# A minibinder against the IS200/IS605 family transposase

The target is the IS200/IS605 family transposase from Euryarchaeota.

Target sequence: MKTTRHATYNLNYHIVWLPKYRRSVLTGTVARHVEDIIHEIADDKGLEIIDLTVQPDHIHLFVSSPPKHAPSLLANWFKGISSRKYNHRYASSDDQKIKWTRGYYAGTAGEVSSETVQDYIQRQEAKP

Starting binder: LKEEVDEDEDILNELKEEIKKAKTKKQYESIAIKVMIIITDLISLYKEIKDKKLKRKAKRLIEQAIAALMEAIRLFKQQ

Predicted starting complex, target first:
């Protein structure tokens, strides 16, 4: 930070996650409701969505965020809040609920490399 | 837990088929990301599993998923 006013910059994150159990659930009305909720979350958190793609079997969120927010925090917000809000508003039974995989992808570059993948796997195996 | 492991197996098997059909660098990248997510999911499940048979299945699936990831990356680099 370089001024008496907080001078900040944003980072652009690609966050990708998958539905669990009903792999291709994100279609039609379900996809539309999930997309609307993700926009609500971004608005509530003061984040700019650069691009959002809801495919039947995954969500790809490209979001601008201040560097103070760890990518894991962003993922927890978007995944956690979206499933809770969707299920509260639109699921009248357990088999209508959406669940996400525990895993997700978050990165600042779109390109995947073997080094990046190996680092990712090593981080997951080192967790308690 | 068995249901969660079985679902990840199904997803992994579909991702393996997607690798066979993919033709572009972007498609391989998308598949690799999805496989990485499944590996993370399986590792989390593996840590919670107490049943020995299911734990061995989860470990085998992790190994298969890592192999699939390496194949997707190899094809990604060839594009």
């Amino acid at each position: 930070m370089k001024t008496t006013r907080h001078a900040t910059y944003n980072l652009n994150y690609h966050i990708v996650w998958l539905p669990k159990y009903r792999r291709s659930v994100l279609t039609g009305t379900v996809a539309r409701h999930v997309e609307d909720i993700i926009h609500e979350i971004a608005d509530d958190k003061g984040l700019e969505i650069i691009d959002l793609t809801v495919q039947p079997d995954h969500i790809h969120l490209f979001v601008s965020s201040p560097p103070k927010h760890a990518p894991s925090l962003l993922a927890n917000w978007f995944k956690g809040i979206s499933s809770r809000k969707y299920n509260h508003r639109y699921a009248s039974s357990d088999d209508q609920k959406i669940k996400w995989t525990r895993g997700y992808y978050a990165g600042t570059a779109g390109e995947v490399s073997s080094e990046t993948v190996q680092d990712y796997i090593q981080r997951q195996e080192a967790k308690p | 837990l068995k249901e969660e492991v079985d679902e990840d197996e199904d997803i992994l098997n579909e991702l393996k088929e997607e690798i066979k059909k993919a033709k572009t660098k972007k498609q391989y990248e998308s598949i690799a990301i999805k496989v990485m997510i499944i590996i993370t999911d399986l590792i989390s499940l593996y840590k919670e599993i107490k049943d020995k048979k299911l734990k061995r299945k989860a470990k085998r699936l992790i190994e298969q998923a890592i192999a699939a990831l390496m194949e997707a990356i190899r094809l990604f680099k060839q594009q």

All structures and binding changes here are computed by a model rather than measured.

## Binder helices 1 and 2

Round 1. Binder Asp8 forms a salt bridge with target Lys20, and binder Ala32 grazes target Val112. Does predicted binding survive D8P and A32L intact?

Prediction: Yes, essentially intact. Neither new residue holds a steady contact, suggesting that this bridge is dispensable. The starting binder remains the parent sequence, on which the next edits are made.

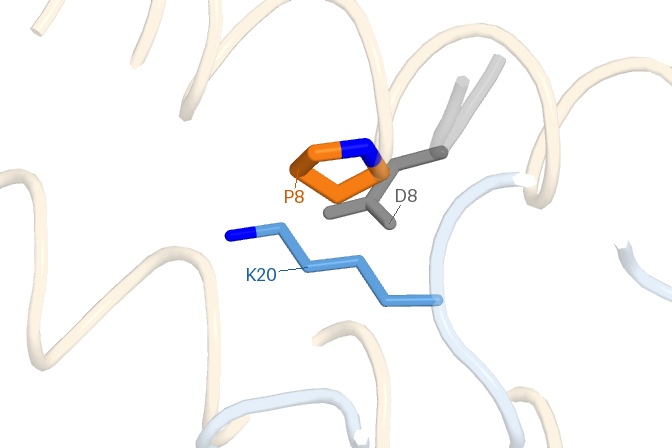
D8P beside target Lys20, with the old side chain gray, the new one orange and target residues blue. Here and below, any dashes link polar atoms that lie close in one sampled model; a bond that most other predictions lack is treated as absent in the text.

Round 2. Binder Ile37, on helix 2, rests against target Val16, Leu18, Gly103, Tyr104 and Tyr105. Does I37V improve modelled binding, or is it a liability?

Prediction: It improves binding and is carried forward. Valine reaches the same residues with one less carbon, so it may fit this largely hydrophobic patch more comfortably.

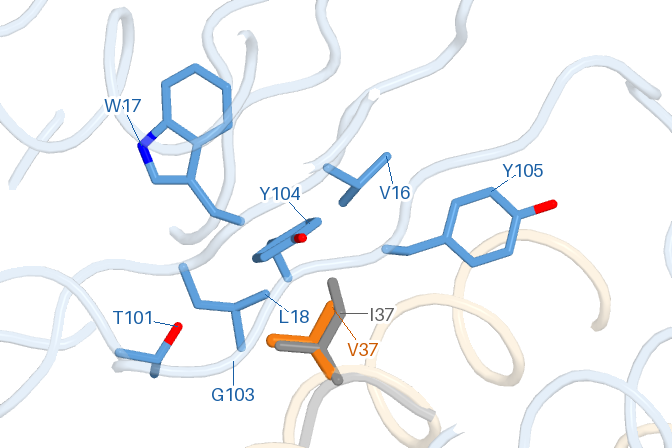
I37V among target Val16, Leu18, Gly103, Tyr104 and Tyr105.

Round 3. Binder Glu29 brushes target Gly110 through Val112, while binder Val37 occupies the hydrophobic patch. If E29L and V37Y were the only differences from the parent sequence, would computed binding remain the same?

Prediction: No, it would decrease sharply. The binder cannot be placed reliably. Tyrosine plausibly overfills the patch, though either edit could be responsible.

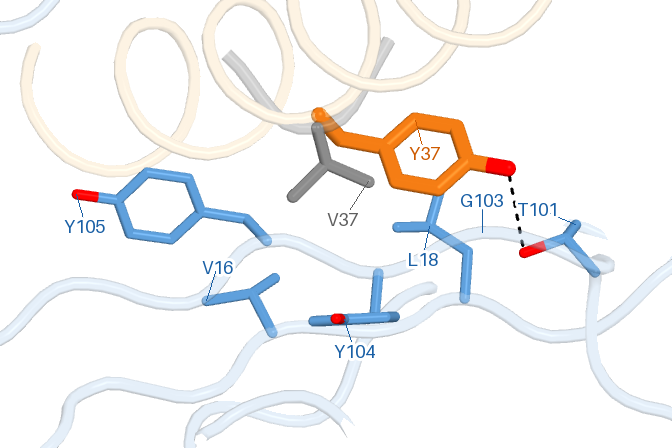
V37Y with target Val16, Leu18 and Tyr105.

Round 4. Binder Glu7, on helix 1, touches target Lys20, hydrogen-bonds to the Tyr21 backbone and pairs with Arg23. Where does E7Y stand against the parent sequence in predicted binding?

Prediction: About level, so it is not kept. Tyrosine lies against target Lys20 and Tyr21 and hydrogen-bonds to the Pro19 backbone. Binder Glu18 now pairs with target Arg23, perhaps compensating for the lost bridge.

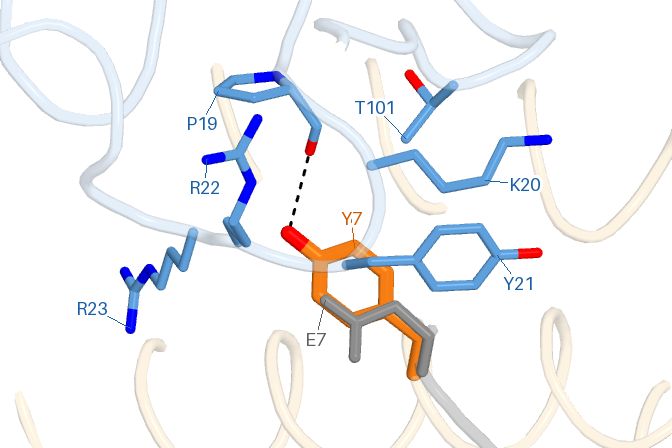
E7Y beside target Pro19, Lys20, Tyr21 and Arg23.

Round 5. Binder Glu7 holds that same loop, and binder Met36 meets target Tyr105, Val112 and Tyr120. Do E7D and M36I sacrifice modelled binding strength?

Prediction: No, strength improves greatly, and both are kept. Aspartate retains the loop contacts and adds a salt bridge to target Lys20; isoleucine trades target Val112 for Val117. Either could underlie the gain.

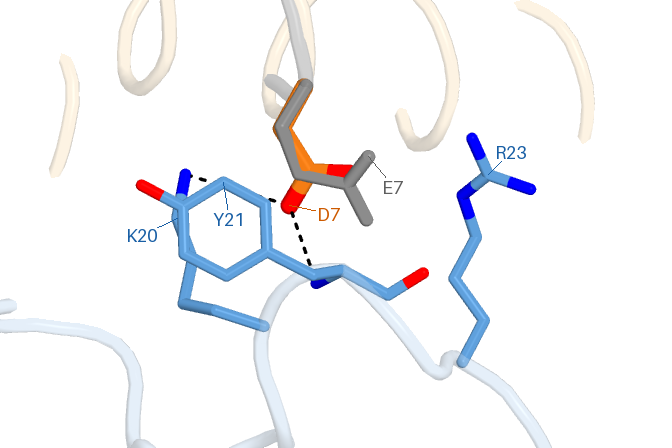
E7D beside target Lys20, Tyr21 and Arg23.

## Around the target's charged loops

Round 6. Binder Glu18, on helix 1, sits near target Asp57. Does predicted binding survive E18Q intact?

Prediction: Yes, and it improves, so the edit stays. Neutral glutamine hydrogen-bonds to target Asp57 and probably relieves repulsion between the two acids.

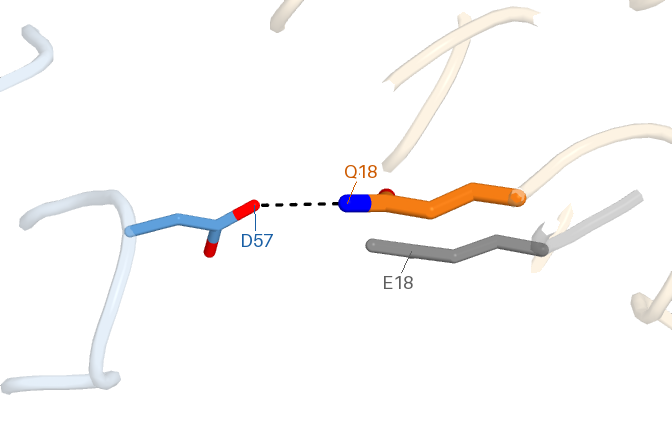
E18Q beside target Asp57.

Round 7. Binder Asp41, on helix 2, pairs with target Lys20, touches Thr101 and hydrogen-bonds to the Arg102 and Gly103 backbone. Binder Phe76, on helix 3, skims target Glu111 and Val112. Do D41S and F76A improve computed binding, or are they a liability?

Prediction: They improve it, and both join the parent sequence. Serine rests against target Arg102, and alanine has no lasting contact. Binder Thr40 and Ser44 gain hydrogen bonds to the target's Tyr104 backbone and Arg102, respectively, while binder Asp7 and Asp8 lose their bridges to target Lys20. Helix 2 may settle better, but neither edit can be credited alone.

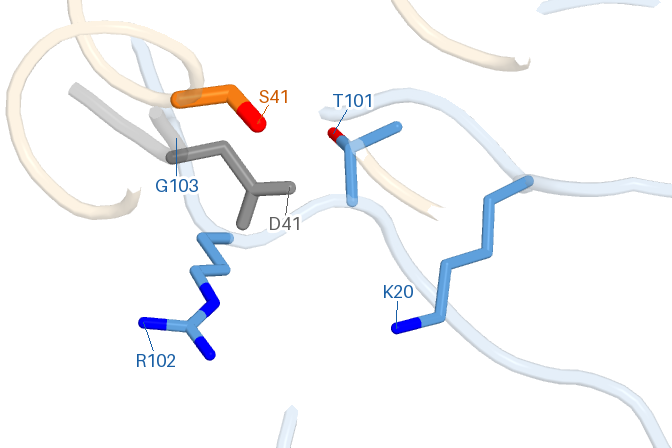
D41S with target Lys20, Thr101, Arg102 and Gly103.

Round 8. Binder Lys34, on helix 2, touches target Leu18 and His58 and pairs with Asp57. If K34R were the only difference, would modelled binding remain the same?

Prediction: Yes, roughly. Arginine offers the same charge and contacts, which likely explains the tie. Lysine stays.

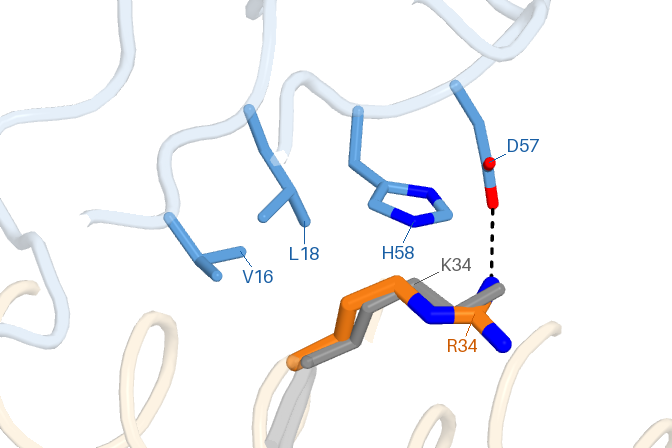
K34R with target Leu18, Asp57 and His58.

Round 9. On helix 1, binder Glu4 bridges to target Lys20 and Arg102, and binder Ile11 leans on target Arg23. Where does the variant with E4K and I11N stand in predicted binding?

Prediction: Far behind the parent sequence. Lysine puts positive charge near target Arg102, asparagine makes only glancing contacts, and binder Asp7 loses its bridge to target Arg23. Repulsion and lost packing may both contribute.

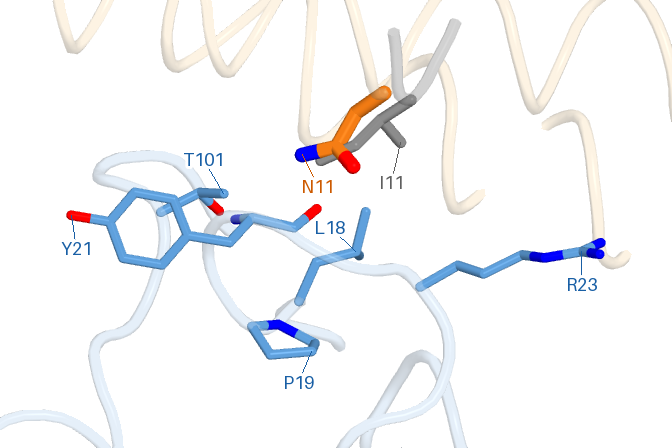
I11N with target Pro19, Tyr21, Arg23 and Thr101.

## The hydrophobic patch and neighbouring loops

Round 10. Binder Val37 nestles against target Val16, Leu18 and Gly103 through Tyr105. Does V37G sacrifice computed binding strength?

Prediction: Yes, a great deal. Glycine only grazes target Gly103 through Tyr105. It probably leaves a cavity and may also loosen the helix.

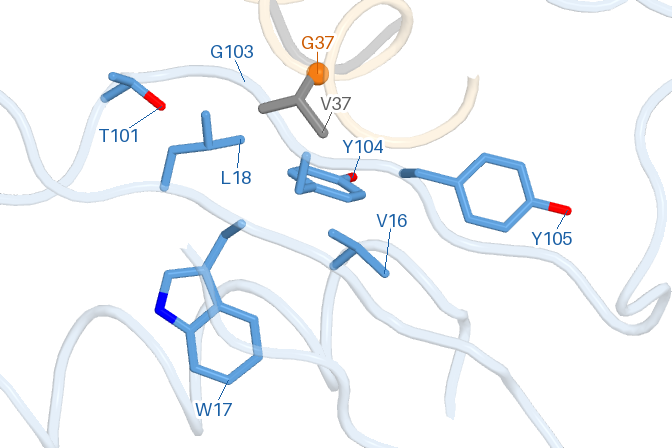
V37G among target Val16, Leu18, Gly103, Tyr104 and Tyr105.

Round 11. Binder Asp7 touches target Lys20, bonds to the Tyr21 backbone and pairs with Arg23. Does predicted binding survive D7N intact?

Prediction: No, it weakens severely. Asparagine, nearly identical in shape, keeps everything except the salt bridge, which points to the importance of charge here.

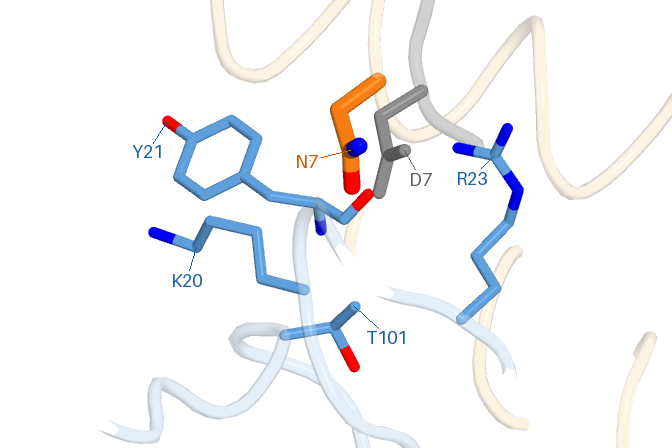
D7N beside target Lys20, Tyr21 and Arg23.

Round 12. Binder Gln18 now only just reaches target Asp57. Does Q18N improve modelled binding, or is it a liability?

Prediction: It's a liability. The shorter amide has no stable contact, and binder Ile43 and Lys47 lose target Glu125. Reach may matter, though so faint a local contact explains little.

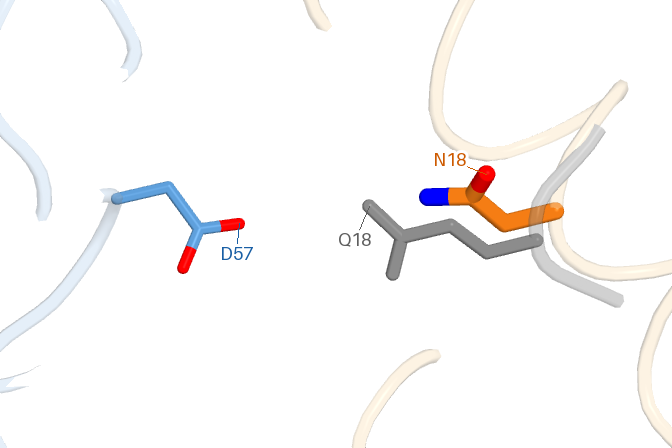
Q18N with target Asp57.

## The target's C-terminal region and strands

Round 13. Binder Lys47, on helix 2, hydrogen-bonds to the backbone of target Gln124, Glu125 and Lys127. If K47A were the only difference, would computed binding remain the same?

Prediction: No, it would decrease. Alanine cannot make those bonds, and nearby packing against target Gln124 and Glu125 is lost too. Lysine seems to tether the target's tail.

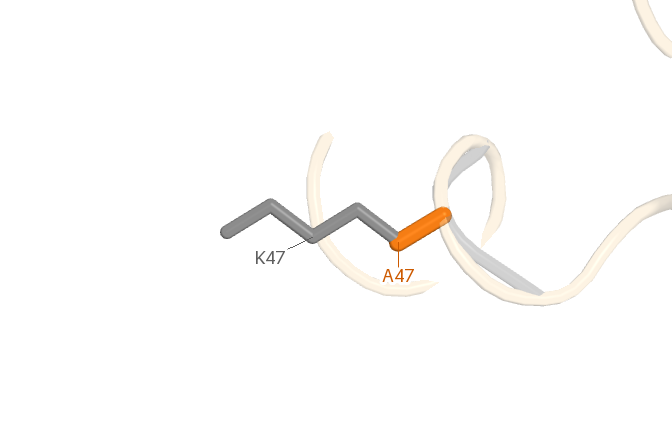
K47A, with the old binder laid onto the new pose and no target residue near enough to draw.

Round 14. Binder Ile33, on helix 2, contacts target Val16 and Tyr105; binder Lys77, on helix 3, brushes target Ser114. Where do I33V and K77M leave predicted binding?

Prediction: Behind the parent sequence. Both positions keep their partners, so local contacts do not explain the drop, although binder Ile43 and Lys47 again lose target Glu125.

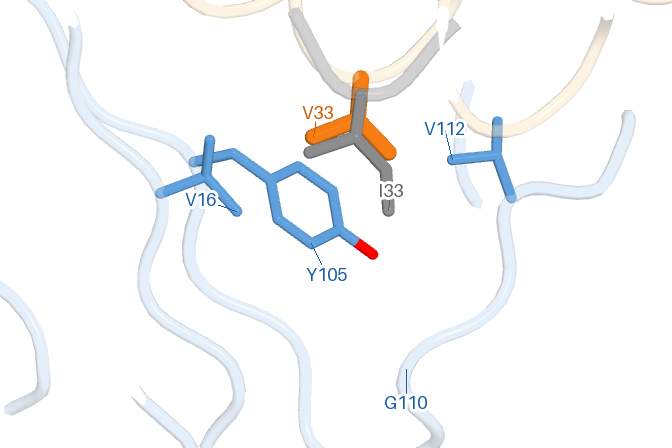
I33V with target Val16, Tyr105 and Val112.

## Packing across the interface

Round 15. Binder Ile11 lies against target Arg23. Does I11M sacrifice modelled binding strength?

Prediction: Yes, strength is sacrificed. Methionine keeps target Arg23 and adds Leu18, so the contacts offer no explanation. Ordering a more flexible side chain may carry a cost.

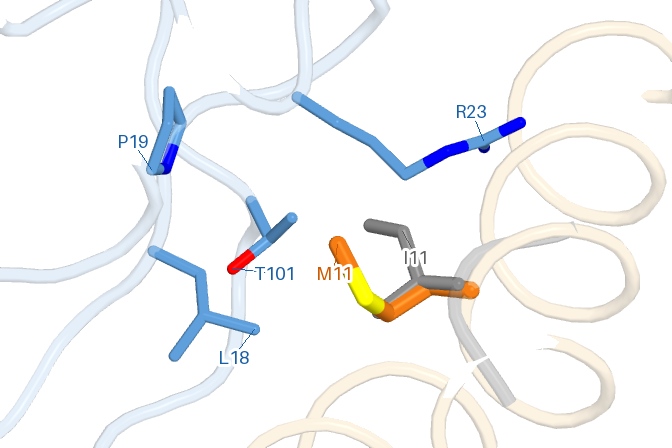
I11M with target Leu18 and Arg23.

Round 16. Binder Ile33 touches target Val16 and Tyr105, and binder Ile36 touches target Tyr105 and Tyr120. Does computed binding survive I33F and I36V intact?

Prediction: Yes, about intact, and the parent sequence stays. Phenylalanine adds target His60 and Val112, and valine adds target Val117. Packing lost at binder Val37 and Ile73 may offset these additions.

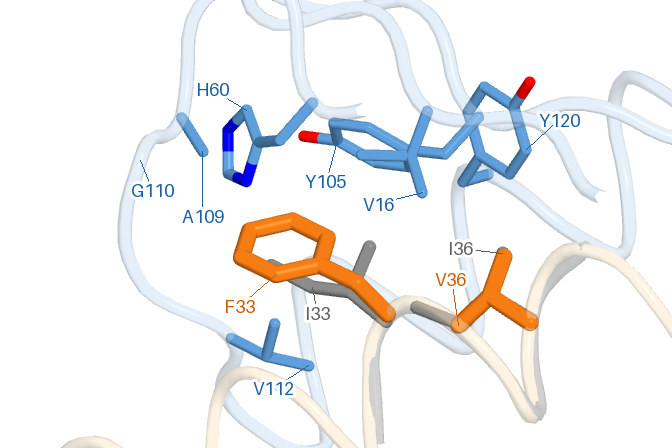
I33F and I36V with target Val16, His60, Tyr105, Val112 and Tyr120.

Round 17. Binder Leu1, at the chain's start, grazes target Arg102; binder Ile39, on helix 2, meets target Ile121. Do L1K and I39L improve predicted binding, or are they a liability?

Prediction: They're a liability. Neither new residue holds the target steadily, and binder Thr40 and Lys47 lose hydrogen bonds to its backbone. These losses may explain the drop, but the edits' effects cannot be separated.

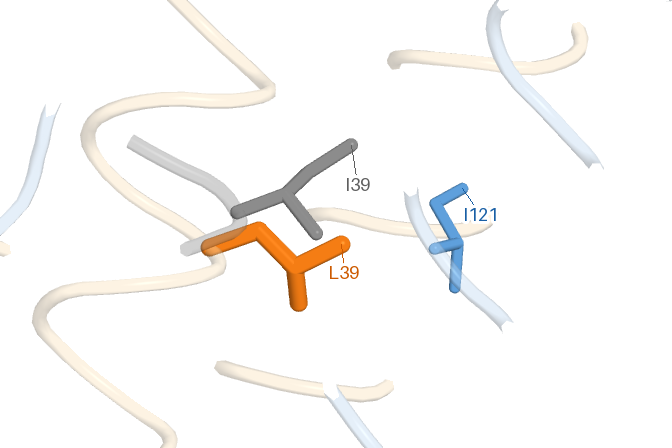
I39L with target Ile121.

Round 18. Binder Asp7 engages target Lys20, Tyr21 and Arg23. If D7V were the only difference, would modelled binding remain the same?

Prediction: No, it would fall steeply. Nonpolar valine touches only target Lys20, losing both the hydrogen bond and the salt bridge. A new bridge from binder Asp10 to target Arg22 apparently cannot compensate.

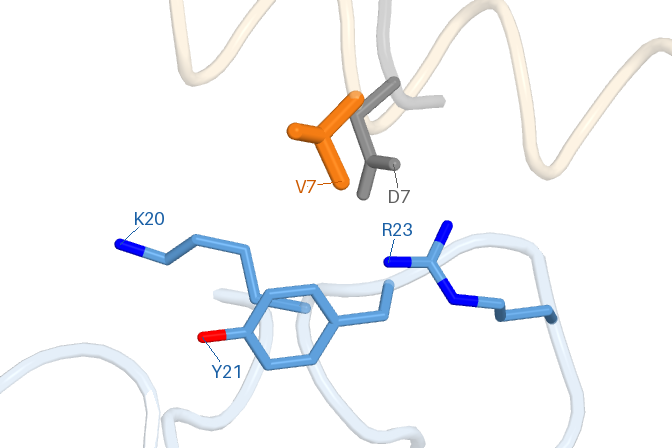
D7V beside target Lys20, Tyr21 and Arg23.

Round 19. Binder Val37 sits on target Val16, Leu18 and Gly103 through Tyr105. Where does V37I, which restores the starting residue, stand in predicted binding?

Prediction: Far behind the parent sequence. Isoleucine has the same neighbours, but binder Thr40 loses its bond to the target's Tyr104 backbone, and some packing against the target's tail disappears. The extra carbon may nudge helix 2 out of place, consistent with round 2.

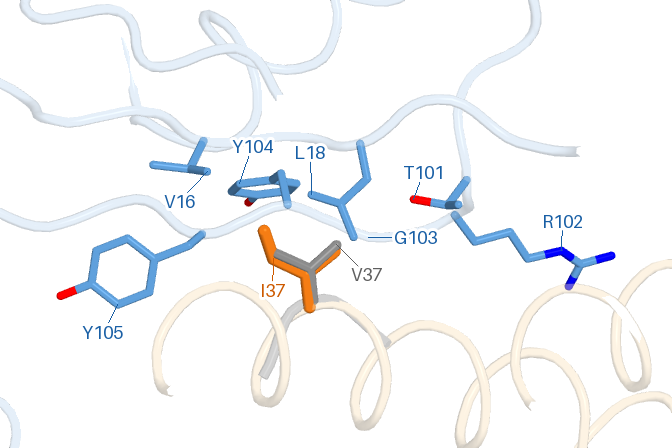
V37I among target Val16, Leu18, Gly103, Tyr104 and Tyr105.

## The whole interface

The best design comes from round 7. It carries E7D, E18Q, M36I, I37V, D41S and F76A, and is predicted to bind far better than the start.

Final binder: LKEEVDDDEDILNELKEQIKKAKTKKQYESIAIKVIVIITSLISLYKEIKDKKLKRKAKRLIEQAIAALMEAIRLAKQQ

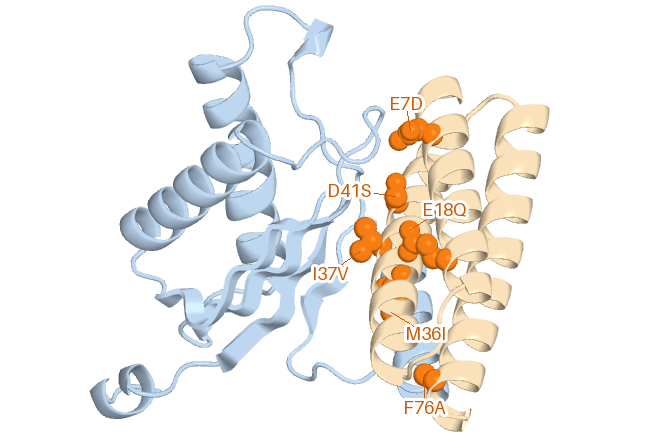
The final complex, with the target pale blue, the binder pale orange and side chains that differ from the start as orange spheres.

What does this target want? On binder helix 2, the predictions favor valine at 37 against the hydrophobic patch, supported by nonpolar side chains at 33 and 36. Lysine or arginine at 34 suits target Asp57, and lysine at 47 suits the backbone of the target's tail.

On binder helix 1, they favor aspartate at 7 and isoleucine at 11, both facing target Arg23, and glutamine at 18 near target Asp57. Support for binder Glu4, Ile36, Ile39, Ser41 and Ala76 comes only from paired edits.

The predictions argue against glycine or anything bulkier than valine at 37, against replacing binder Asp7 with asparagine or valine, and against like charges beside target Asp57 and, probably, Arg102.